# Minibinder design against a DUF7674 family protein

The target is a DUF7674 family protein from Burkholderiales genera incertae sedis.

Target sequence: MTQAVQDIQFRATRAGAASVRGAALPLPSDFALFSEAPAPVLHQPQEVMALLAQACPSFAPEWLEHQRAHGHTLLYIAASAFAHHLLSLCKAGDASCFEAVAACLERAFRDGSQAVREFATIGVLEGVQNVWSSDGADADHFRRHLGSEGQRWWQSLTDFWSGKVPYVGYAA

Starting binder, 74 residues: MATIDLQGKRILKELAEELDAEIEVTFHYDPEDDEVEVTLTRLDDGKETKGKLKANPNGRVSVNDLIKLFNVLA

All structures and changes in binding described here come from computation, not from experiment.

## Strand 1, its adjoining loop and helix 1

The first candidate mutates binder Glu24 to Ser and ranks about level with the starting design. The glutamate, in strand 1, only grazes target Arg21, and the serine is just as loosely in touch with target Asp7, Ile8 and Gln9. The binder repositions and its Lys9 gains a salt bridge to target Asp30, with no net benefit. The start remains the working design.

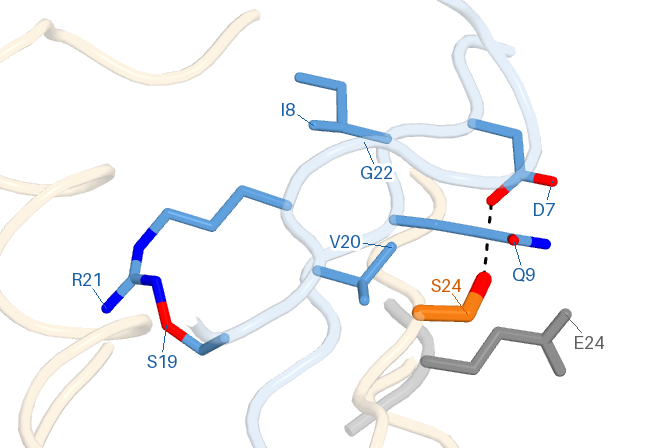
Binder Glu24 to Ser near target Asp7, Ile8, Gln9 and Arg21, with the old side chain in gray, the new one in orange and target residues in blue. Here and below, any dashes link polar atoms that lie close in one sampled model; the discussion ignores those that don't recur across predictions.

With binder Glu22 to Lys, predicted affinity hardly moves. Neither side chain holds a lasting contact from this loop position, which may be why the charge reversal is tolerated. The binder again settles differently, pairing its Lys9 with target Asp30 and bringing its Ile67 against target Ile77. The mutation is not kept.

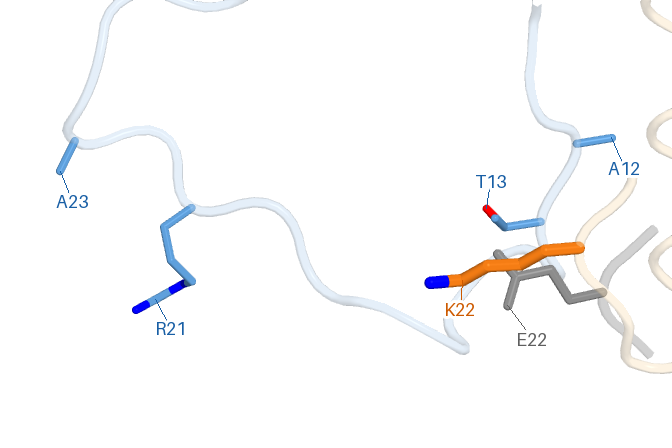
Binder Glu22 to Lys, with target Ala12, Thr13, Arg21 and Ala23.

Changing binder Arg10 to Trp gives a candidate that underperforms in silico. From helix 1, the arginine forms salt bridges with target Asp30 and Glu118 while lying against target Tyr76 and Ile122. Tryptophan keeps only the Tyr76 contact. New interactions elsewhere, including the bridge from binder Lys9 to target Asp30, apparently cannot replace a positive charge held between two carboxylates, and Arg10 stays.

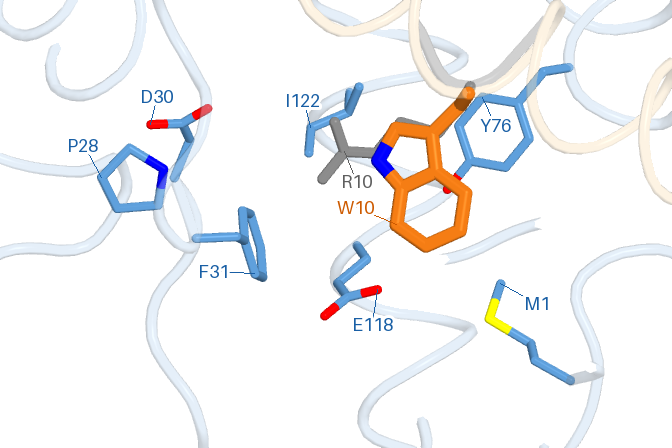
Binder Arg10 to Trp, with target Asp30, Tyr76, Glu118 and Ile122.

## Helix 2, helix 1 and the connecting loops

Binder Asn64 to Asp comes out ahead in the prediction. The asparagine, in helix 2, rests against target His84 and hydrogen-bonds to it, while the aspartate retains just the hydrogen bond. No contact is added, so the gain may lie in the quality of that bond: a carboxylate is a stronger acceptor than an amide, particularly if the histidine carries some positive charge. This candidate becomes the working design.

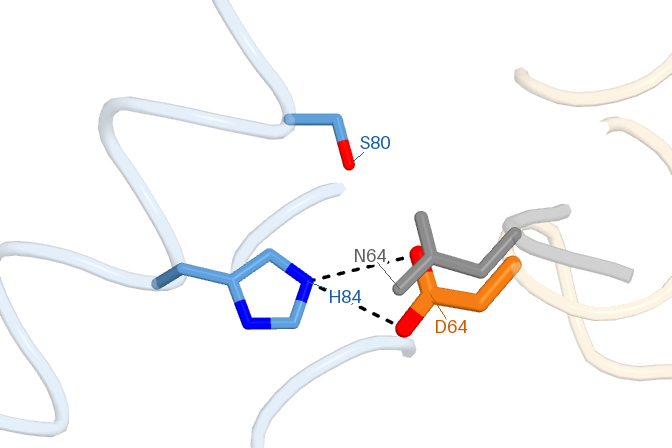
Binder Asn64 to Asp, with target Ser80 and His84.

The next candidate combines binder Leu12 to Trp with Arg60 to His, and it ranks far worse. Position 12, in helix 1, has no consistent target partner with either residue. At loop position 60, histidine preserves the arginine's contact with target Trp161 and adds packing and a hydrogen bond with target Gln9, as the binder changes its seating. These contacts do not explain the drop, and neither mutation can be blamed alone. Both are discarded.

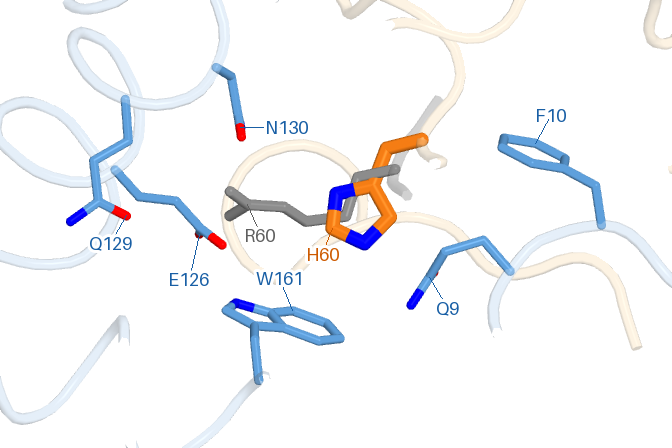
Binder Arg60 to His, with target Gln9, Glu126, Asn130 and Trp161.

Predicted affinity falls when binder Arg10 goes to Gln. Glutamine still touches target Tyr76 and can hydrogen-bond to target Glu118, but both salt bridges and its contact with target Ile122 are gone. The binder also moves, and its Leu6 comes away from target Asp30, Glu126 and Phe160. A neutral polar group seems an incomplete substitute at this acidic site, so the working design is unchanged.

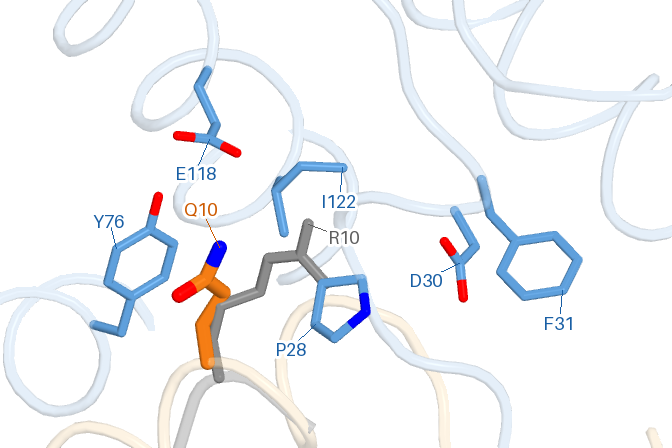
Binder Arg10 to Gln, with target Asp30, Tyr76, Glu118 and Ile122.

Together, binder Asp20 to Trp and Asp64 to Tyr are greatly inferior by the score. The tryptophan reaches target Arg14 from a loop position that had no regular partner. The tyrosine lies against target Ser80 and His84 but gives up the hydrogen bond to the histidine. Losing that bond is a plausible cost, although the effect of the tryptophan cannot be separated from it. Both aspartates stay.

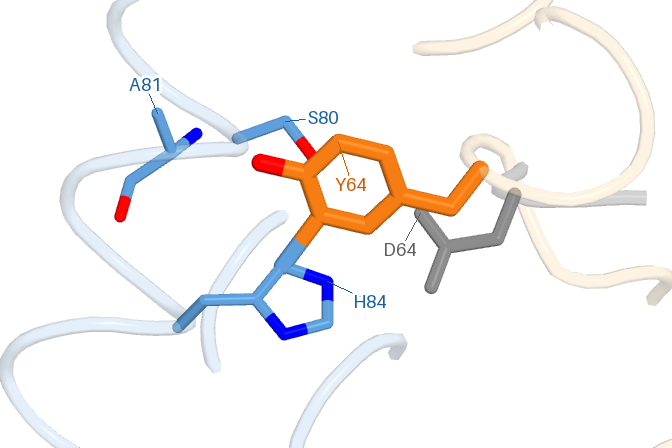
Binder Asp64 to Tyr, with target Ser80, Ala81 and His84.

A candidate carrying binder Ala16 to Lys and Glu32 to Gln finishes far behind in the prediction. Neither original residue is reliably in contact with the target. The lysine, in helix 1, adds a hydrogen bond to the backbone of target Gly22, while the loop glutamine remains unengaged. The binding arrangement changes, but the contacts offer no clear cause for so large a loss. Neither mutation is carried forward.

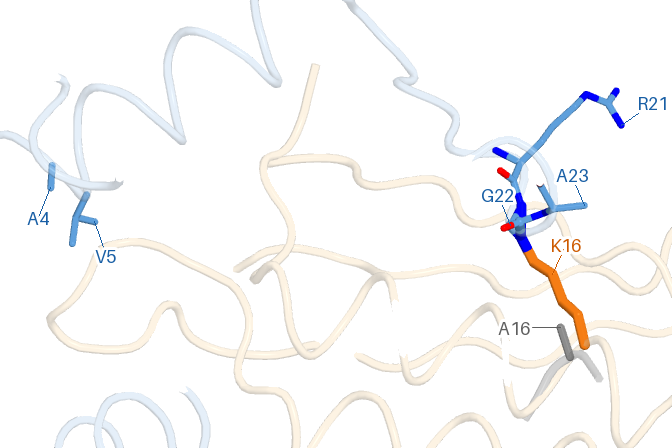
Binder Ala16 to Lys, with target Arg21, Gly22 and Ala23.

Binder Glu22 to Asp, paired with Phe27 to Met, outperforms the working design in silico. Where the glutamate had no stable partner, the aspartate touches target Thr13 and engages target Arg14 through a salt bridge and a hydrogen bond to its backbone. In strand 1, the phenylalanine's packing against target Ile8 gives way to a hydrogen bond between the backbones of Met27 and Ile8.

Binder Thr26, Leu43 and Asp44 also pick up target Asp7, Arg11 and Arg14, respectively. The pattern suggests closer pairing with the target's N-terminal strand and the loop after it, though the credit cannot be divided between the mutations. Both enter the working design.

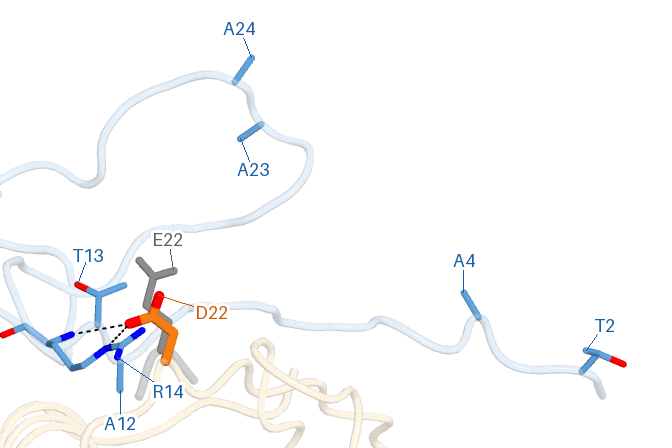
Binder Glu22 to Asp, with target Ala12, Thr13 and Arg14.

## Position 60 and the face of helix 1

Mutating binder Arg60 to Tyr lowers predicted affinity. In the current working design, the arginine both lies against target Trp161 and forms a salt bridge with target Glu126. Tyrosine supplies the packing alone, and binder Gln7 also loses a hydrogen bond to target Asn130. The missing charge is a likely cause, and the arginine is retained.

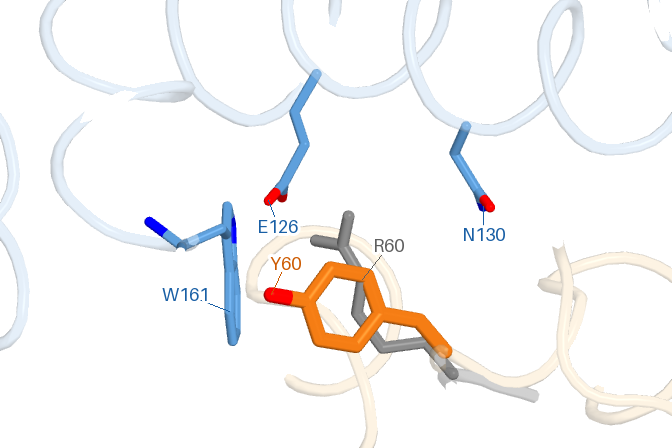
Binder Arg60 to Tyr, with target Glu126, Asn130 and Trp161.

Binder Glu17 to Leu is roughly equal by the score. Both helix 1 side chains lean against target Arg14, and the glutamate has no salt bridge to lose. The contact probably relies on the carbon portion of the side chain, which either residue can provide. The working design keeps Glu17.

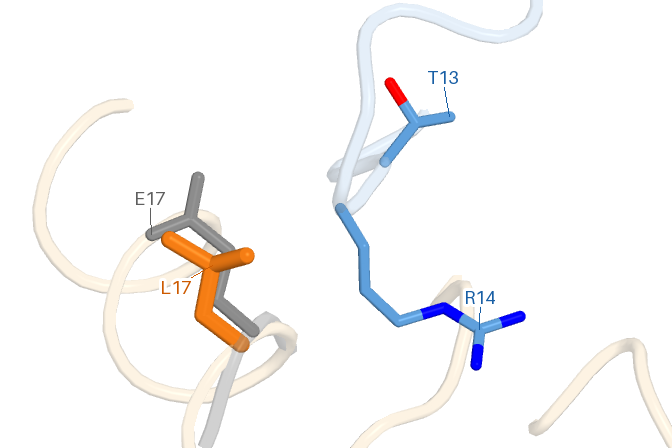
Binder Glu17 to Leu, with target Thr13 and Arg14.

For binder Glu14 to Lys, predicted affinity falls steeply. This helix 1 glutamate nestles against target Leu74, Leu75 and Tyr76 and hydrogen-bonds to the backbone of the last two. A carboxylate can accept bonds from backbone NH groups, which a lysine side chain cannot do. The lysine still touches Tyr76 but forms a salt bridge with target Glu118 instead. The binder is displaced, and its Asp5 loses a hydrogen bond to target Asn130. The new ion pair appears a poor exchange for the backbone anchor, and Glu14 stays.

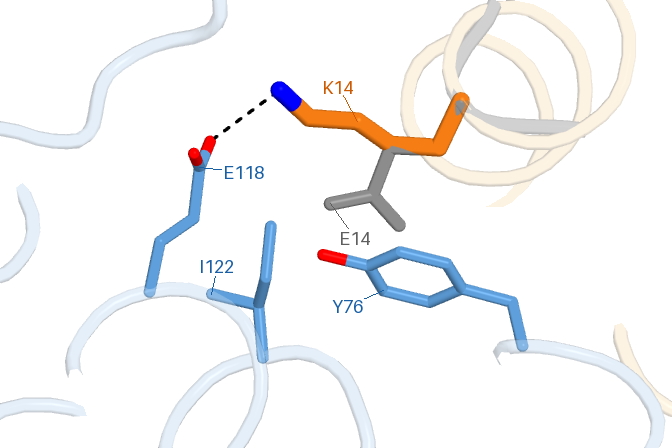
Binder Glu14 to Lys, with target Tyr76, Glu118 and Ile122 and the old binder overlaid on the new pose.

The candidate with binder Arg10 to Val ranks much worse. The short, branched side chain touches only target Tyr76, leaving the site without either salt bridge or the contact with target Ile122. Binder Leu6 and Glu14 lose some packing too. Valine presumably lacks both the reach and the charge for this site, and it is not adopted.

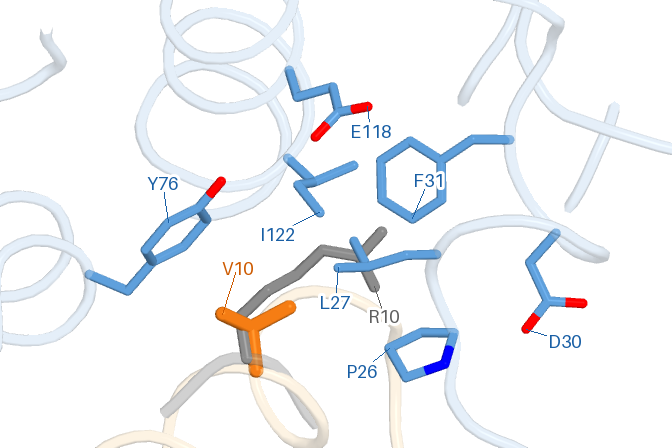
Binder Arg10 to Val, with target Asp30, Tyr76, Glu118 and Ile122.

Binder Glu18 to Lys comes out about even in the prediction. Like the glutamate, the lysine rests on target Leu74 from helix 1, and it adds a hydrogen bond to target His70. That bond brings no evident advantage, perhaps because it competes with water. The working design stands.

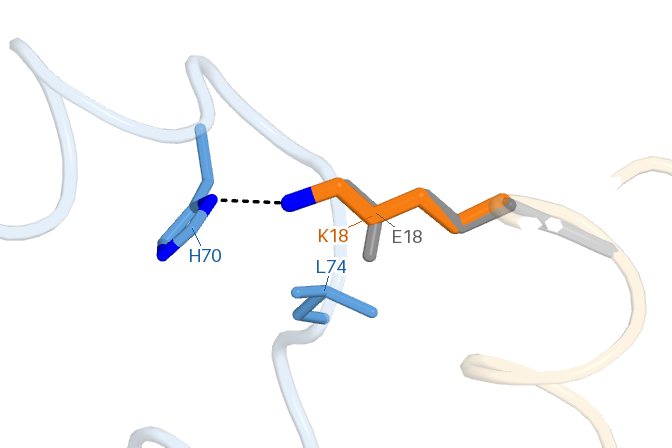
Binder Glu18 to Lys, with target His70 and Leu74.

With binder Arg10 to Leu, the candidate underperforms badly in silico and is set aside. Leucine preserves both of the arginine's packing contacts, with target Tyr76 and Ile122, yet cannot pair with target Asp30 or Glu118. This is the clearest sign that packing is insufficient here. Tryptophan, glutamine, valine and leucine differ widely in shape, but all lack the positive charge and all rank below arginine.

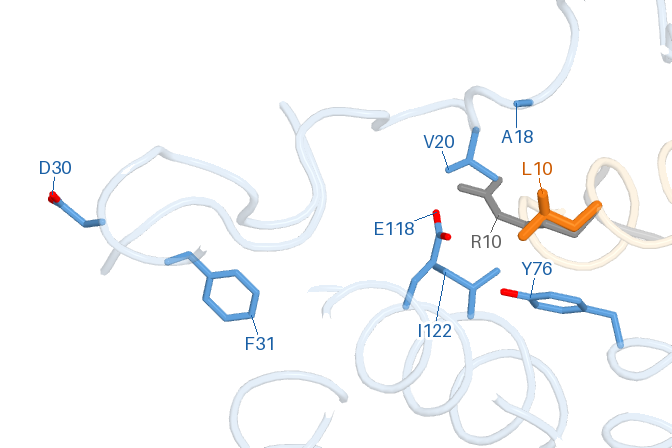
Binder Arg10 to Leu, with target Asp30, Tyr76, Glu118 and Ile122.

Combining binder Met1 to Gln with Glu14 to Lys proves far inferior by the score. The terminal methionine merely brushes target Gln6, and glutamine holds no regular contact. Lys14 touches target Tyr76 and Ile122 and again trades the backbone hydrogen bonds for a salt bridge to target Glu118, displacing the binder. Since the lysine alone already causes a large predicted loss, it probably accounts for this one. Neither mutation is kept.

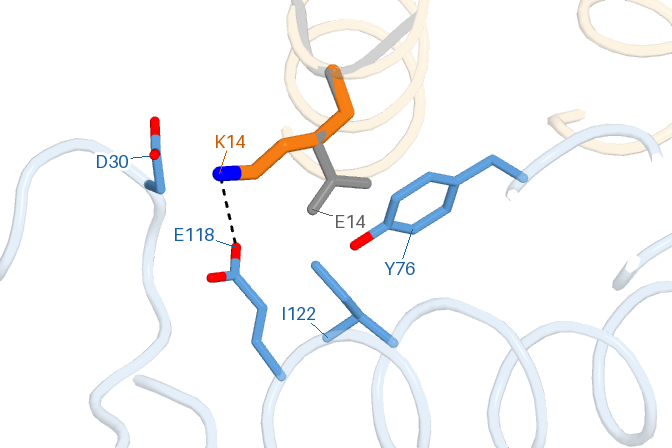
Binder Glu14 to Lys, with target Asp30, Tyr76, Glu118 and Ile122 and the old binder overlaid on the new pose.

## Loop contacts and the end of helix 1

Predicted affinity rises sharply with binder Asn58 to Leu. The asparagine, in the loop before helix 2, has only a glancing contact with target Ser133. Leucine settles against target Gln129 and Ser133 and makes a backbone hydrogen bond to the serine. Binder Asn56 and Pro57 close onto Ser133 as well.

A nonpolar side chain can cover the carbon atoms of polar residues, and here it seems to help seat the whole loop against the target helix. That apparently outweighs the contacts lost elsewhere, including hydrogen bonds from binder Gln7 to target Asn130 and from binder Asp20 to target Arg14. Leu58 joins the working design.

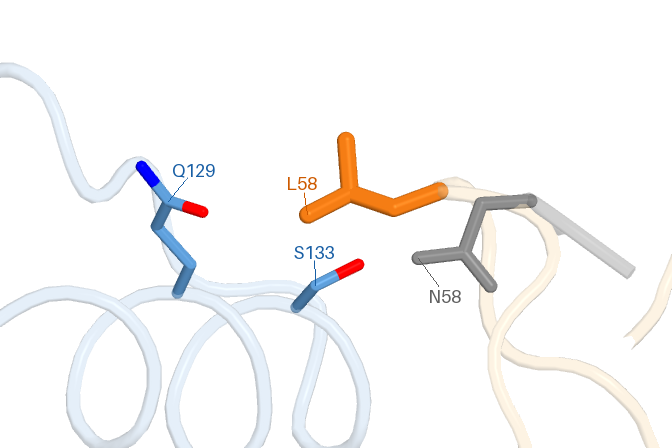
Binder Asn58 to Leu, with target Gln129 and Ser133.

Binder Glu18 to Asp together with Pro31 to Met ranks about the same as the working design. The shorter acid still reaches target Leu74, while methionine gives up the loop proline's contact with target Val5. Neither difference seems important, although opposing effects could cancel. The pair is not carried forward.

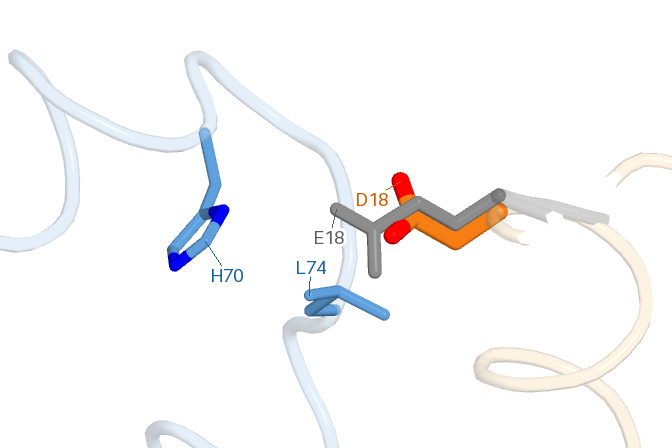
Binder Glu18 to Asp, with target His70 and Leu74.

## The resulting interface

The best design overall carries Glu22 to Asp, Phe27 to Met, Asn58 to Leu and Asn64 to Asp. It ranks far better than the start, and its interface is predicted with confidence.

Final binder: MATIDLQGKRILKELAEELDADIEVTMHYDPEDDEVEVTLTRLDDGKETKGKLKANPLGRVSVDDLIKLFNVLA

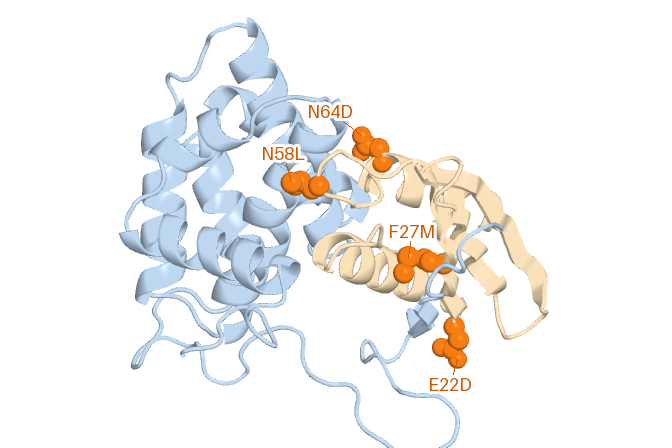
The whole final complex, with the target in pale blue, the binder in pale orange and side chains that differ from the start as orange spheres.

The predictions favor a helix 1 anchored by two charged residues. Binder position 10 is best served by arginine, which spans target Asp30 and Glu118. Position 14 suits glutamate, which hydrogen-bonds to the target backbone from Leu75 to Ile77. Around them, binder Leu6 sits among target Ile122, Phe160 and Trp161, and binder Ile11 and Leu15 cover target Ile77, although no candidate tests these positions.

Beyond that helix, the predictions favor leucine at binder position 58 against target Gln129 and Ser133, arginine at 60 beside target Glu126 and Trp161, and aspartate at 64 facing target His84. Binder Ile23, Val25 and Met27 pair backbone to backbone with target Ala12, Phe10 and Ile8. Asp22 and Met27 are supported only as a pair, and in the final model the salt bridge to target Arg14 comes from binder Asp20 rather than Asp22.

Binder positions 17 and 18 appear tolerant of the substitutions tried. The changes to avoid, on these predictions, are neutral residues at 10, lysine at 14 and an aromatic ring in place of the charge at 60. Extra contacts alone are an unreliable guide, especially when they come at the cost of an established salt bridge or hydrogen bond.